# Nanobody substitutions against an NrdH-like glutaredoxin

Target, an NrdH-like glutaredoxin: MTTPITLWTKPNCVQCNAVKRRLVEGLTHQANLSPEQVKQDWQRLIELGRVQEFDLTEPEHADTLKYFKEVLGYSSAPVTEYKNSAVPDMNFPGYNPAEIDKMIERWKSDHEADAARS

Starting nanobody, numbered sequentially rather than by an antibody scheme: EVQLVESGGGLVQPGGSLRLSCAASGFKFQNWYMSWVRQAPGKGLEWVSYIDNYGYTTNYADSVKGRFTISRDNSKNTLYLQMNSLRAEDTASYYCARHDQFDPDLTVWGQGTLVTVSS

All structures and effects on binding come from computational prediction, and none has been measured.

## 1. N31T

In the starting design, the first reference, Asn31 of CDR1 hydrogen-bonds to the backbone of the target's Gly73 and rests against its Tyr74 and Pro93. Its own backbone bonds to target Ser76.

With threonine here, predicted affinity falls sharply, and the complex cannot be modelled reliably. The shorter, branched side chain probably cannot reach Gly73 as the amide does.

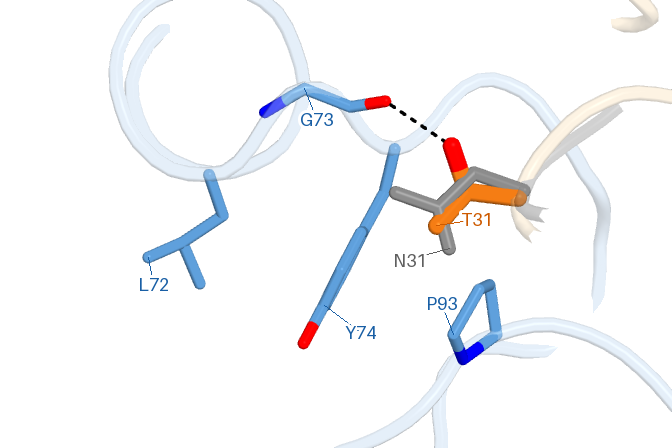
N31T near target Leu72, Gly73, Tyr74 and Pro93, with the old side chain gray, the new one orange and target residues blue. Only one of the repeated predictions is pictured each time, with dashes for its possible hydrogen bonds; the text follows the consensus of the predictions, so the two can differ.

## 2. L106D and T107V

Both positions lie in CDR3. Leu106 only grazes the target's Lys69, and Thr107 makes no lasting contact.

The mutant is expected to enhance affinity and becomes the reference, so both substitutions carry forward. Neither new residue holds a contact with the target. Elsewhere, binder Asn31 gains packing against target Gly73 and a backbone-to-backbone bond with Ser76. Binder Asn53 trades its hydrogen bond to Ser76 for packing, and Tyr54 loses its bond to target Asn96. The benefit may be indirect, through loop shape, and cannot be assigned to either substitution.

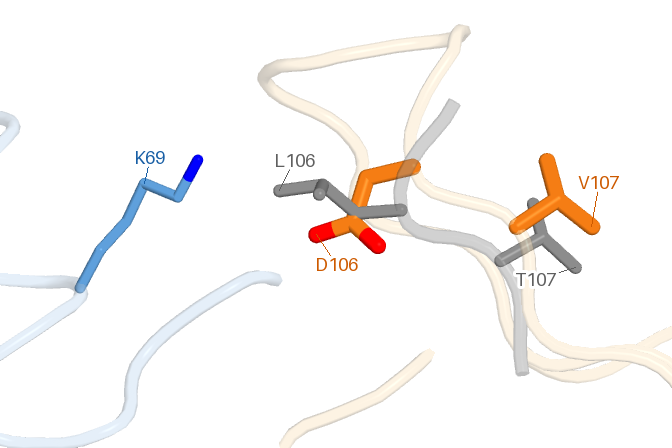
L106D and T107V with target Lys69.

## 3. Y56M

Tyr56 in CDR2 lies against the target's Tyr95 and Pro97.

Methionine is predicted to impair binding severely, and no dependable binding mode emerges. Flat rings stack well against tyrosine and proline, and a flexible chain is probably a poor replacement despite being hydrophobic.

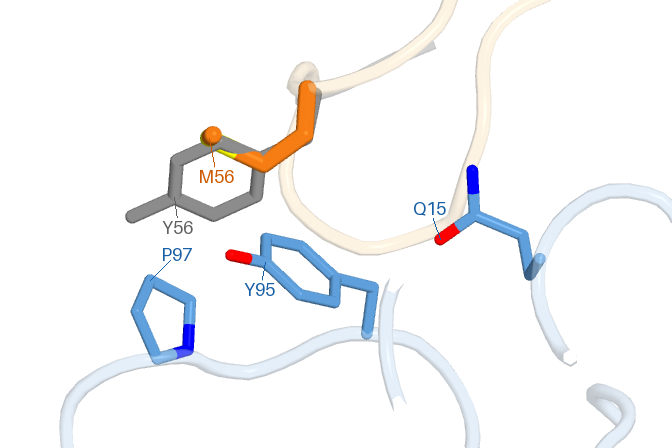
Y56M beside target Gln15, Tyr95 and Pro97.

## 4. Y50L and D100A

Tyr50 in CDR2 brushes the target's Val14. Asp100 in CDR3 forms a salt bridge with target Lys69 and sits against Ser75.

The pair ranks far lower, with no trustworthy placement on the target. Alanine cannot form the salt bridge, a plausible cause, but the loss of the Tyr50 ring may contribute too.

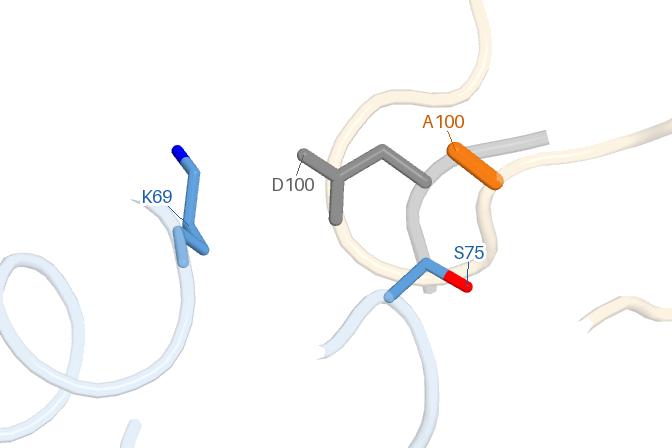
D100A with target Lys69 and Ser75.

## 5. N31P

In the reference, Asn31 bonds to the backbone of target Gly73, lies against Gly73 and Tyr74, and bonds to Ser76 through its own backbone.

Proline is expected to reduce affinity greatly. It keeps the packing and the Ser76 bonds but loses the bond to Gly73. Binder Tyr33 gains contact with target Gln15, while Asp100 comes away from Ser75. As with threonine, the missing amide is the likely problem, though proline may also constrain the loop.

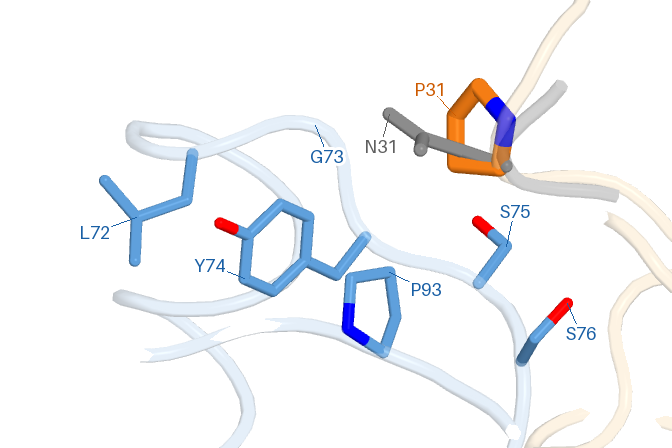
N31P among target Gly73, Tyr74, Ser75, Ser76 and Pro93.

## 6. Y54F

Tyr54 in CDR2 rests on the target's Asn96, and phenylalanine removes only its hydroxyl.

Predicted affinity falls. The ring still meets Asn96, but binder Asn31 loses its backbone-to-backbone bond with target Ser76. Binder Asn53 exchanges its Ser76 packing for a hydrogen bond and loses a bond to the backbone of target Pro93. A polar group on the ring may help seat this loop, although the hydroxyl has no bond to the target in the reference to explain this directly.

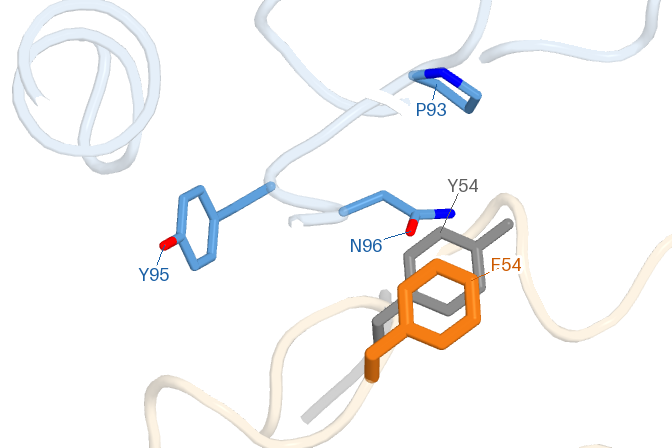
Y54F next to target Pro93, Tyr95 and Asn96.

## 7. D100G

This substitution removes the Asp100 side chain, which pairs with the target's Lys69 and touches Ser75.

The mutant is far inferior by the score, and its position on the target is uncertain. Changing Asp100 is therefore enough to undermine the modelled complex. The lost charge pair is the likely reason, perhaps compounded by glycine's flexibility.

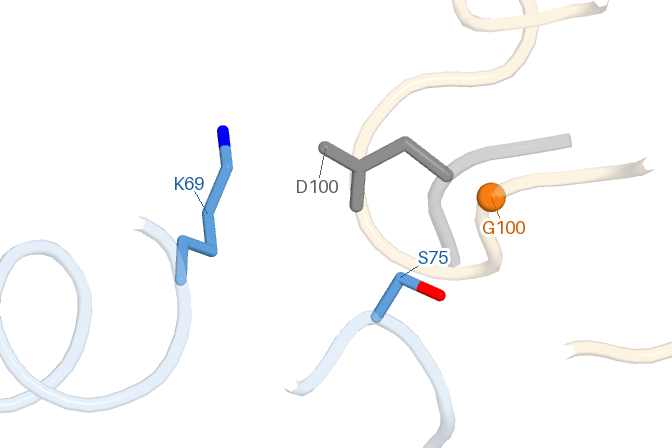
D100G with target Lys69 and Ser75.

## 8. D52N and Y56L

In CDR2, Asp52 hydrogen-bonds to the target's Gln15, while Tyr56 covers its Tyr95 and Pro97.

Together the substitutions are predicted to impair binding greatly. Asn52 only skims target Gln15 and Tyr95, and Leu56 moves to Asn96. Binder Tyr54 gains contact with target Pro93 and Gly94, including a bond to the Pro93 backbone. Meanwhile, binder Asn53 loses its own bond to Pro93, and Asn31 loses its backbone-to-backbone bond with Ser76. CDR2 seems to settle less favorably, and either substitution could be responsible.

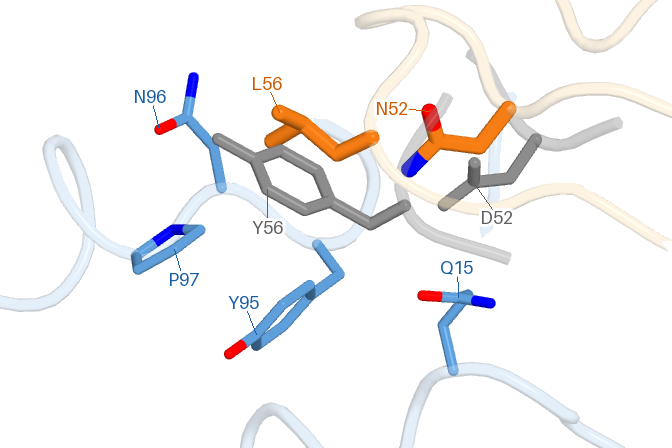
Y56L and D52N near target Gln15, Tyr95, Asn96 and Pro97.

## 9. Q101T and F102Q

Gln101 in CDR3 touches the target's Lys10, Ser76 and Ala77, and bonds to the backbones of Ser75 and Ala77. Phe102 nestles among target Lys10, Leu56, Leu65, Val79 and the Ser75 to Ala77 loop.

Predicted affinity falls steeply, and no convincing complex forms. Threonine shortens the reach of position 101, while glutamine puts a polar group into a partly hydrophobic pocket. Either could account for the loss.

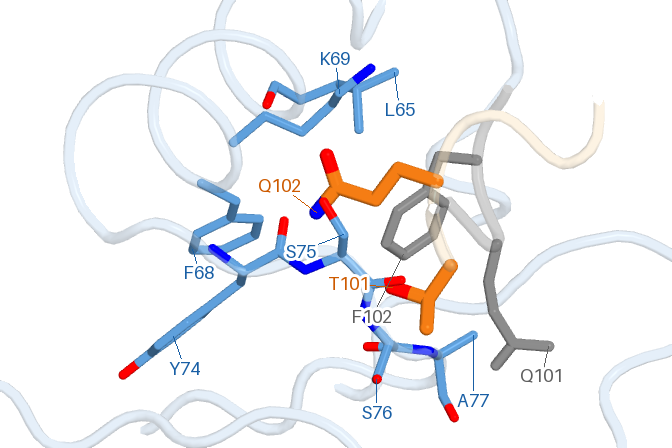
F102Q and Q101T laid onto the earlier design's pose, near target Leu65, Phe68, Lys69 and Tyr74 to Ala77.

## 10. D100L

Leucine is similar in shape to Asp100 but lacks the charge that pairs with the target's Lys69 beside Ser75.

It ranks far lower, and the binding mode is left unresolved. Taken with glycine, this suggests that the site needs the carboxylate and that bulk alone cannot stand in for it.

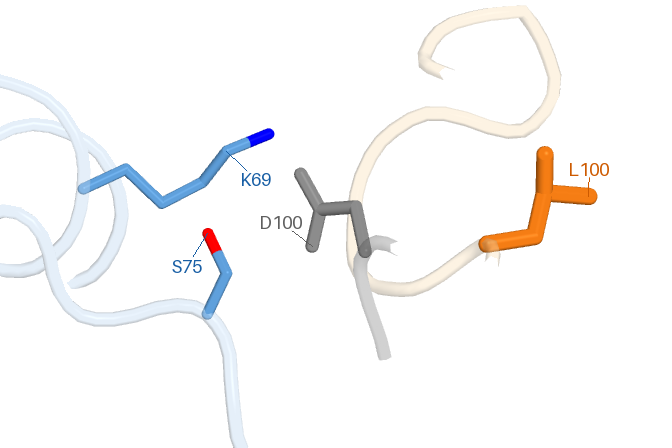
D100L laid onto the earlier design's pose, with target Lys69 and Ser75.

## 11. Y50N and F102V

Tyr50 lightly touches the target's Val14, and Phe102 fills the pocket lined by target Leu56, Leu65 and Val79.

The mutant is expected to reduce affinity drastically and yields no reliable complex. Valine is hydrophobic but probably too small for the pocket. Because position 50 also changes, that explanation remains tentative.

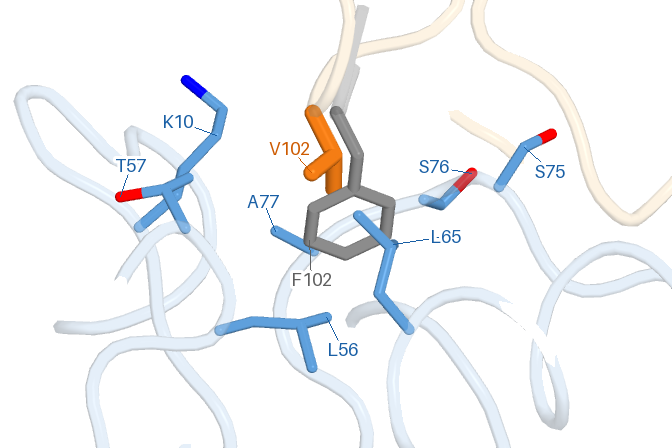
F102V among target Lys10, Leu56, Thr57, Leu65 and Ser75 to Ala77.

## 12. Q101L

Gln101 lies along the target's Lys10, Ser76 and Ala77, bonding to Ser75 through its backbone and to the Ala77 backbone through its side chain.

Leucine is far inferior by the score, with no credible placement on the target. This position thus matters independently of Phe102, probably because a long polar side chain suits the exposed backbone of the target loop.

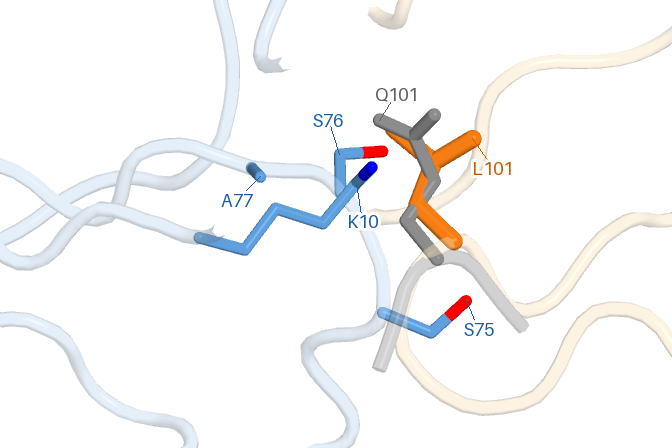
Q101L beside target Lys10, Ser75, Ser76 and Ala77.

## 13. Y56G

Glycine removes the Tyr56 ring that lies against the target's Tyr95 and Pro97.

Predicted affinity falls heavily, and the nanobody finds no well-defined position. Methionine, leucine (with D52N) and glycine all fare poorly here, consistent with a need for an aromatic face.

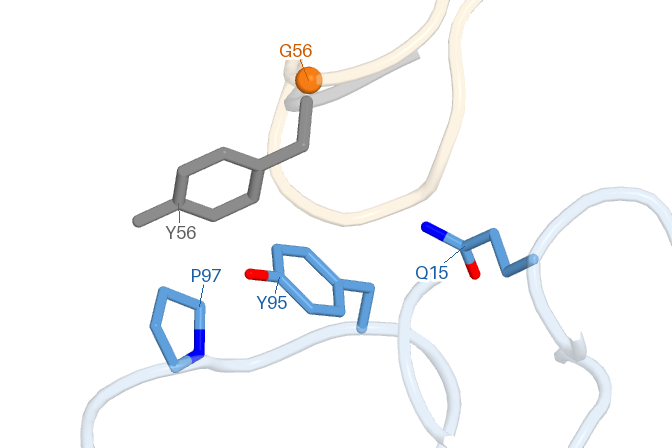
Y56G near target Gln15, Tyr95 and Pro97.

## 14. N31D

Aspartate keeps the shape of Asn31, which contacts the target's Gly73, Tyr74 and Ser76, but turns its amide into a carboxylate.

The substitution is predicted to impair binding severely, leaving the docking uncertain. Aspartate cannot donate a hydrogen bond to the Gly73 carbonyl and would bring a negative charge close to it. With threonine and proline, this points to a need for a donor of the right length.

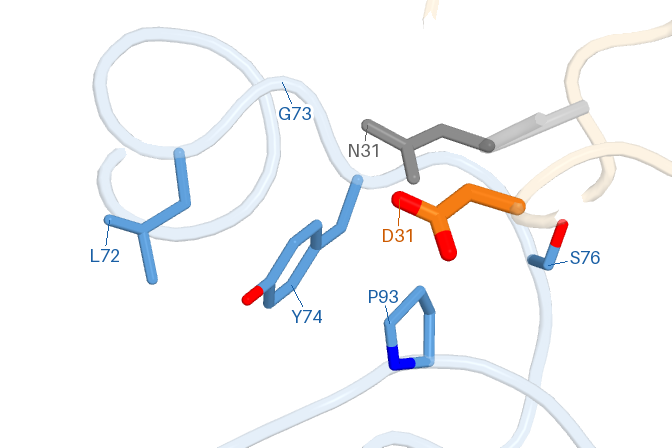
N31D near target Leu72, Gly73, Tyr74, Ser76 and Pro93.

## 15. Y54W

Tryptophan puts a larger ring system in place of Tyr54, which rests on the target's Asn96.

Predicted affinity rises, and this mutant becomes the reference. Trp54 keeps the Asn96 contact and adds a hydrogen bond to the backbone of target Pro93, presumably through its indole NH. The order of tryptophan over tyrosine over phenylalanine suggests a preference for a broad ring bearing a donor.

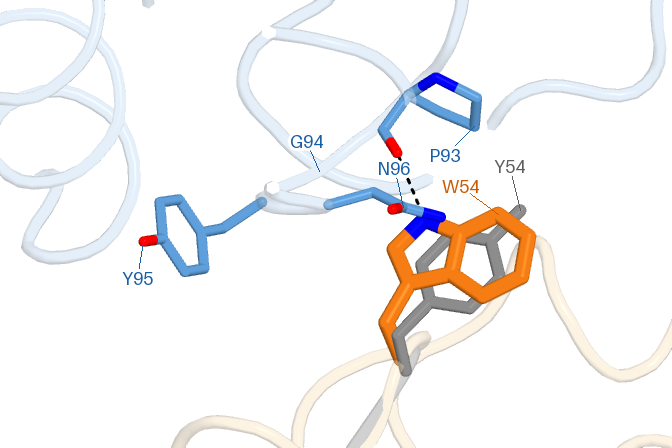
Y54W beside target Pro93, Gly94, Tyr95 and Asn96.

## 16. T57Y

Thr57 in the binder's CDR2 touches the target's Gln15 and hydrogen-bonds to it.

Tyrosine is predicted to improve binding and joins Trp54 in the new reference. It gives up that hydrogen bond but spreads across target Val14, Gln15, Ala18 and Tyr95, while binder Tyr50 gains a bond to Gln15. The ring probably helps by covering helix surface beyond threonine's reach, with Gln15 still supplied with a polar partner.

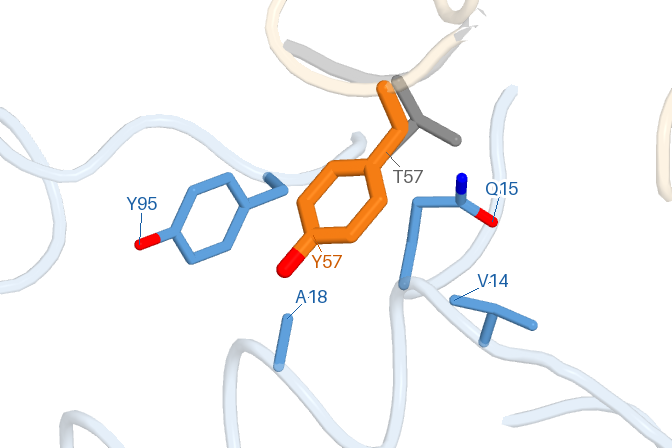
T57Y with target Val14, Gln15, Ala18 and Tyr95.

## 17. K28L

Lys28 in CDR1 has no persistent contact with the target.

With leucine, predicted affinity is essentially unchanged, and the reference keeps lysine. Leu28 just reaches the target's Leu72, a contact that is apparently too slight to matter.

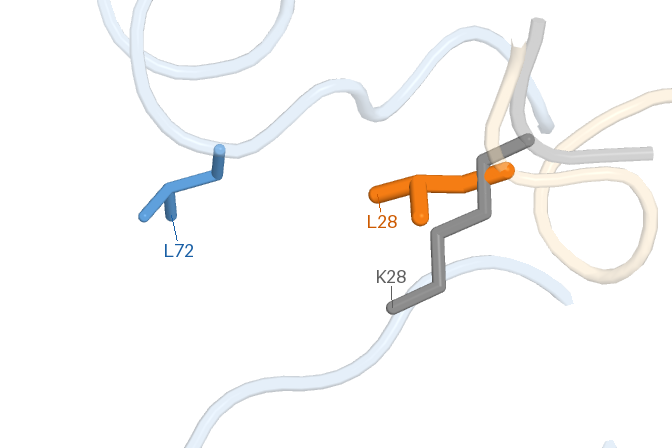
K28L near target Leu72.

## 18. D103G

Asp103 in CDR3 makes only glancing contact with the target's Lys69.

The mutant ranks lower and is not kept. Gly103 still grazes Lys69, and binder Asn31 even gains a backbone bond with target Ser75, so the contacts do not explain the decline. A looser CDR3 or weaker attraction to the lysine could be responsible.

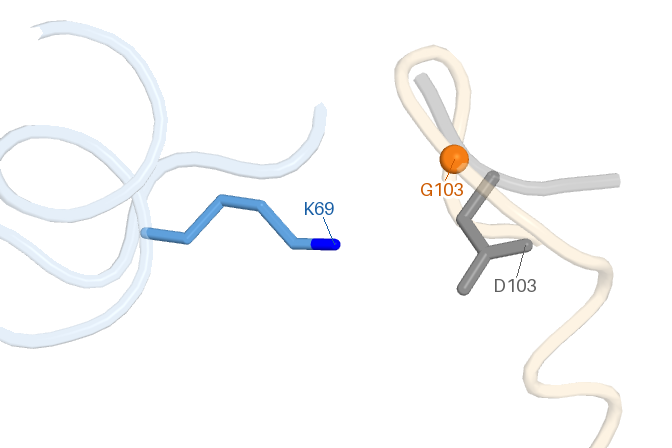
D103G with target Lys69.

## What the predictions favor

The best design carries Y54W, T57Y, L106D and T107V. It ranks far higher than the start, and its interface is predicted with confidence.

Final nanobody: EVQLVESGGGLVQPGGSLRLSCAASGFKFQNWYMSWVRQAPGKGLEWVSYIDNWGYYTNYADSVKGRFTISRDNSKNTLYLQMNSLRAEDTASYYCARHDQFDPDDVVWGQGTLVTVSS

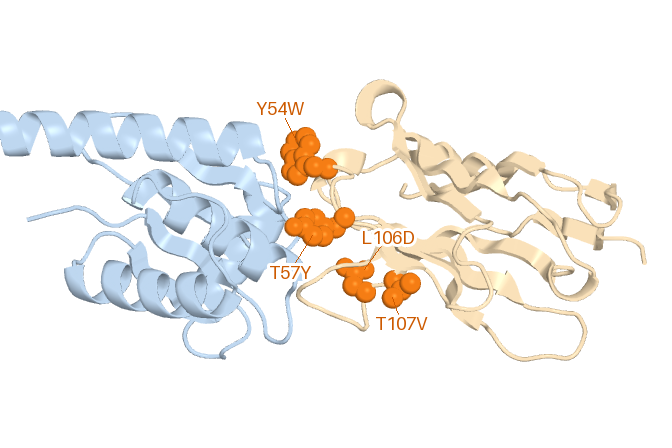
The final complex, with the target pale blue, the binder pale orange and side chains that differ from the start as orange spheres.

The predictions favor precise polar partners around the target's Gly73 to Ala77 loop. The binder's Asn31 supplies an amide to the Gly73 backbone, Gln101 lies along Ser75 to Ala77, and Asp100 pairs with nearby Lys69. Phe102 fills the adjoining pocket of target Leu56, Leu65 and Val79. A large hydrophobic ring looks appropriate there, although it was never changed alone.

On the CDR2 side, the predictions favor aromatic residues. Trp54 donates a bond to the target's Pro93 backbone, Tyr56 lies against Tyr95 and Pro97, and Tyr57 covers the helix at Val14, Gln15 and Ala18. Binder Tyr33 and Tyr50 provide hydrogen bonds to target Gln15. Asp106 and Val107 are best kept together, since their benefit was seen only as a pair.

The changes to avoid are replacing the amide at binder position 31 or 101, removing the charge at 100, losing the ring at 56 or the donor at 54, and putting glycine at 103. Shape or hydrophobicity alone is not expected to make up for these losses.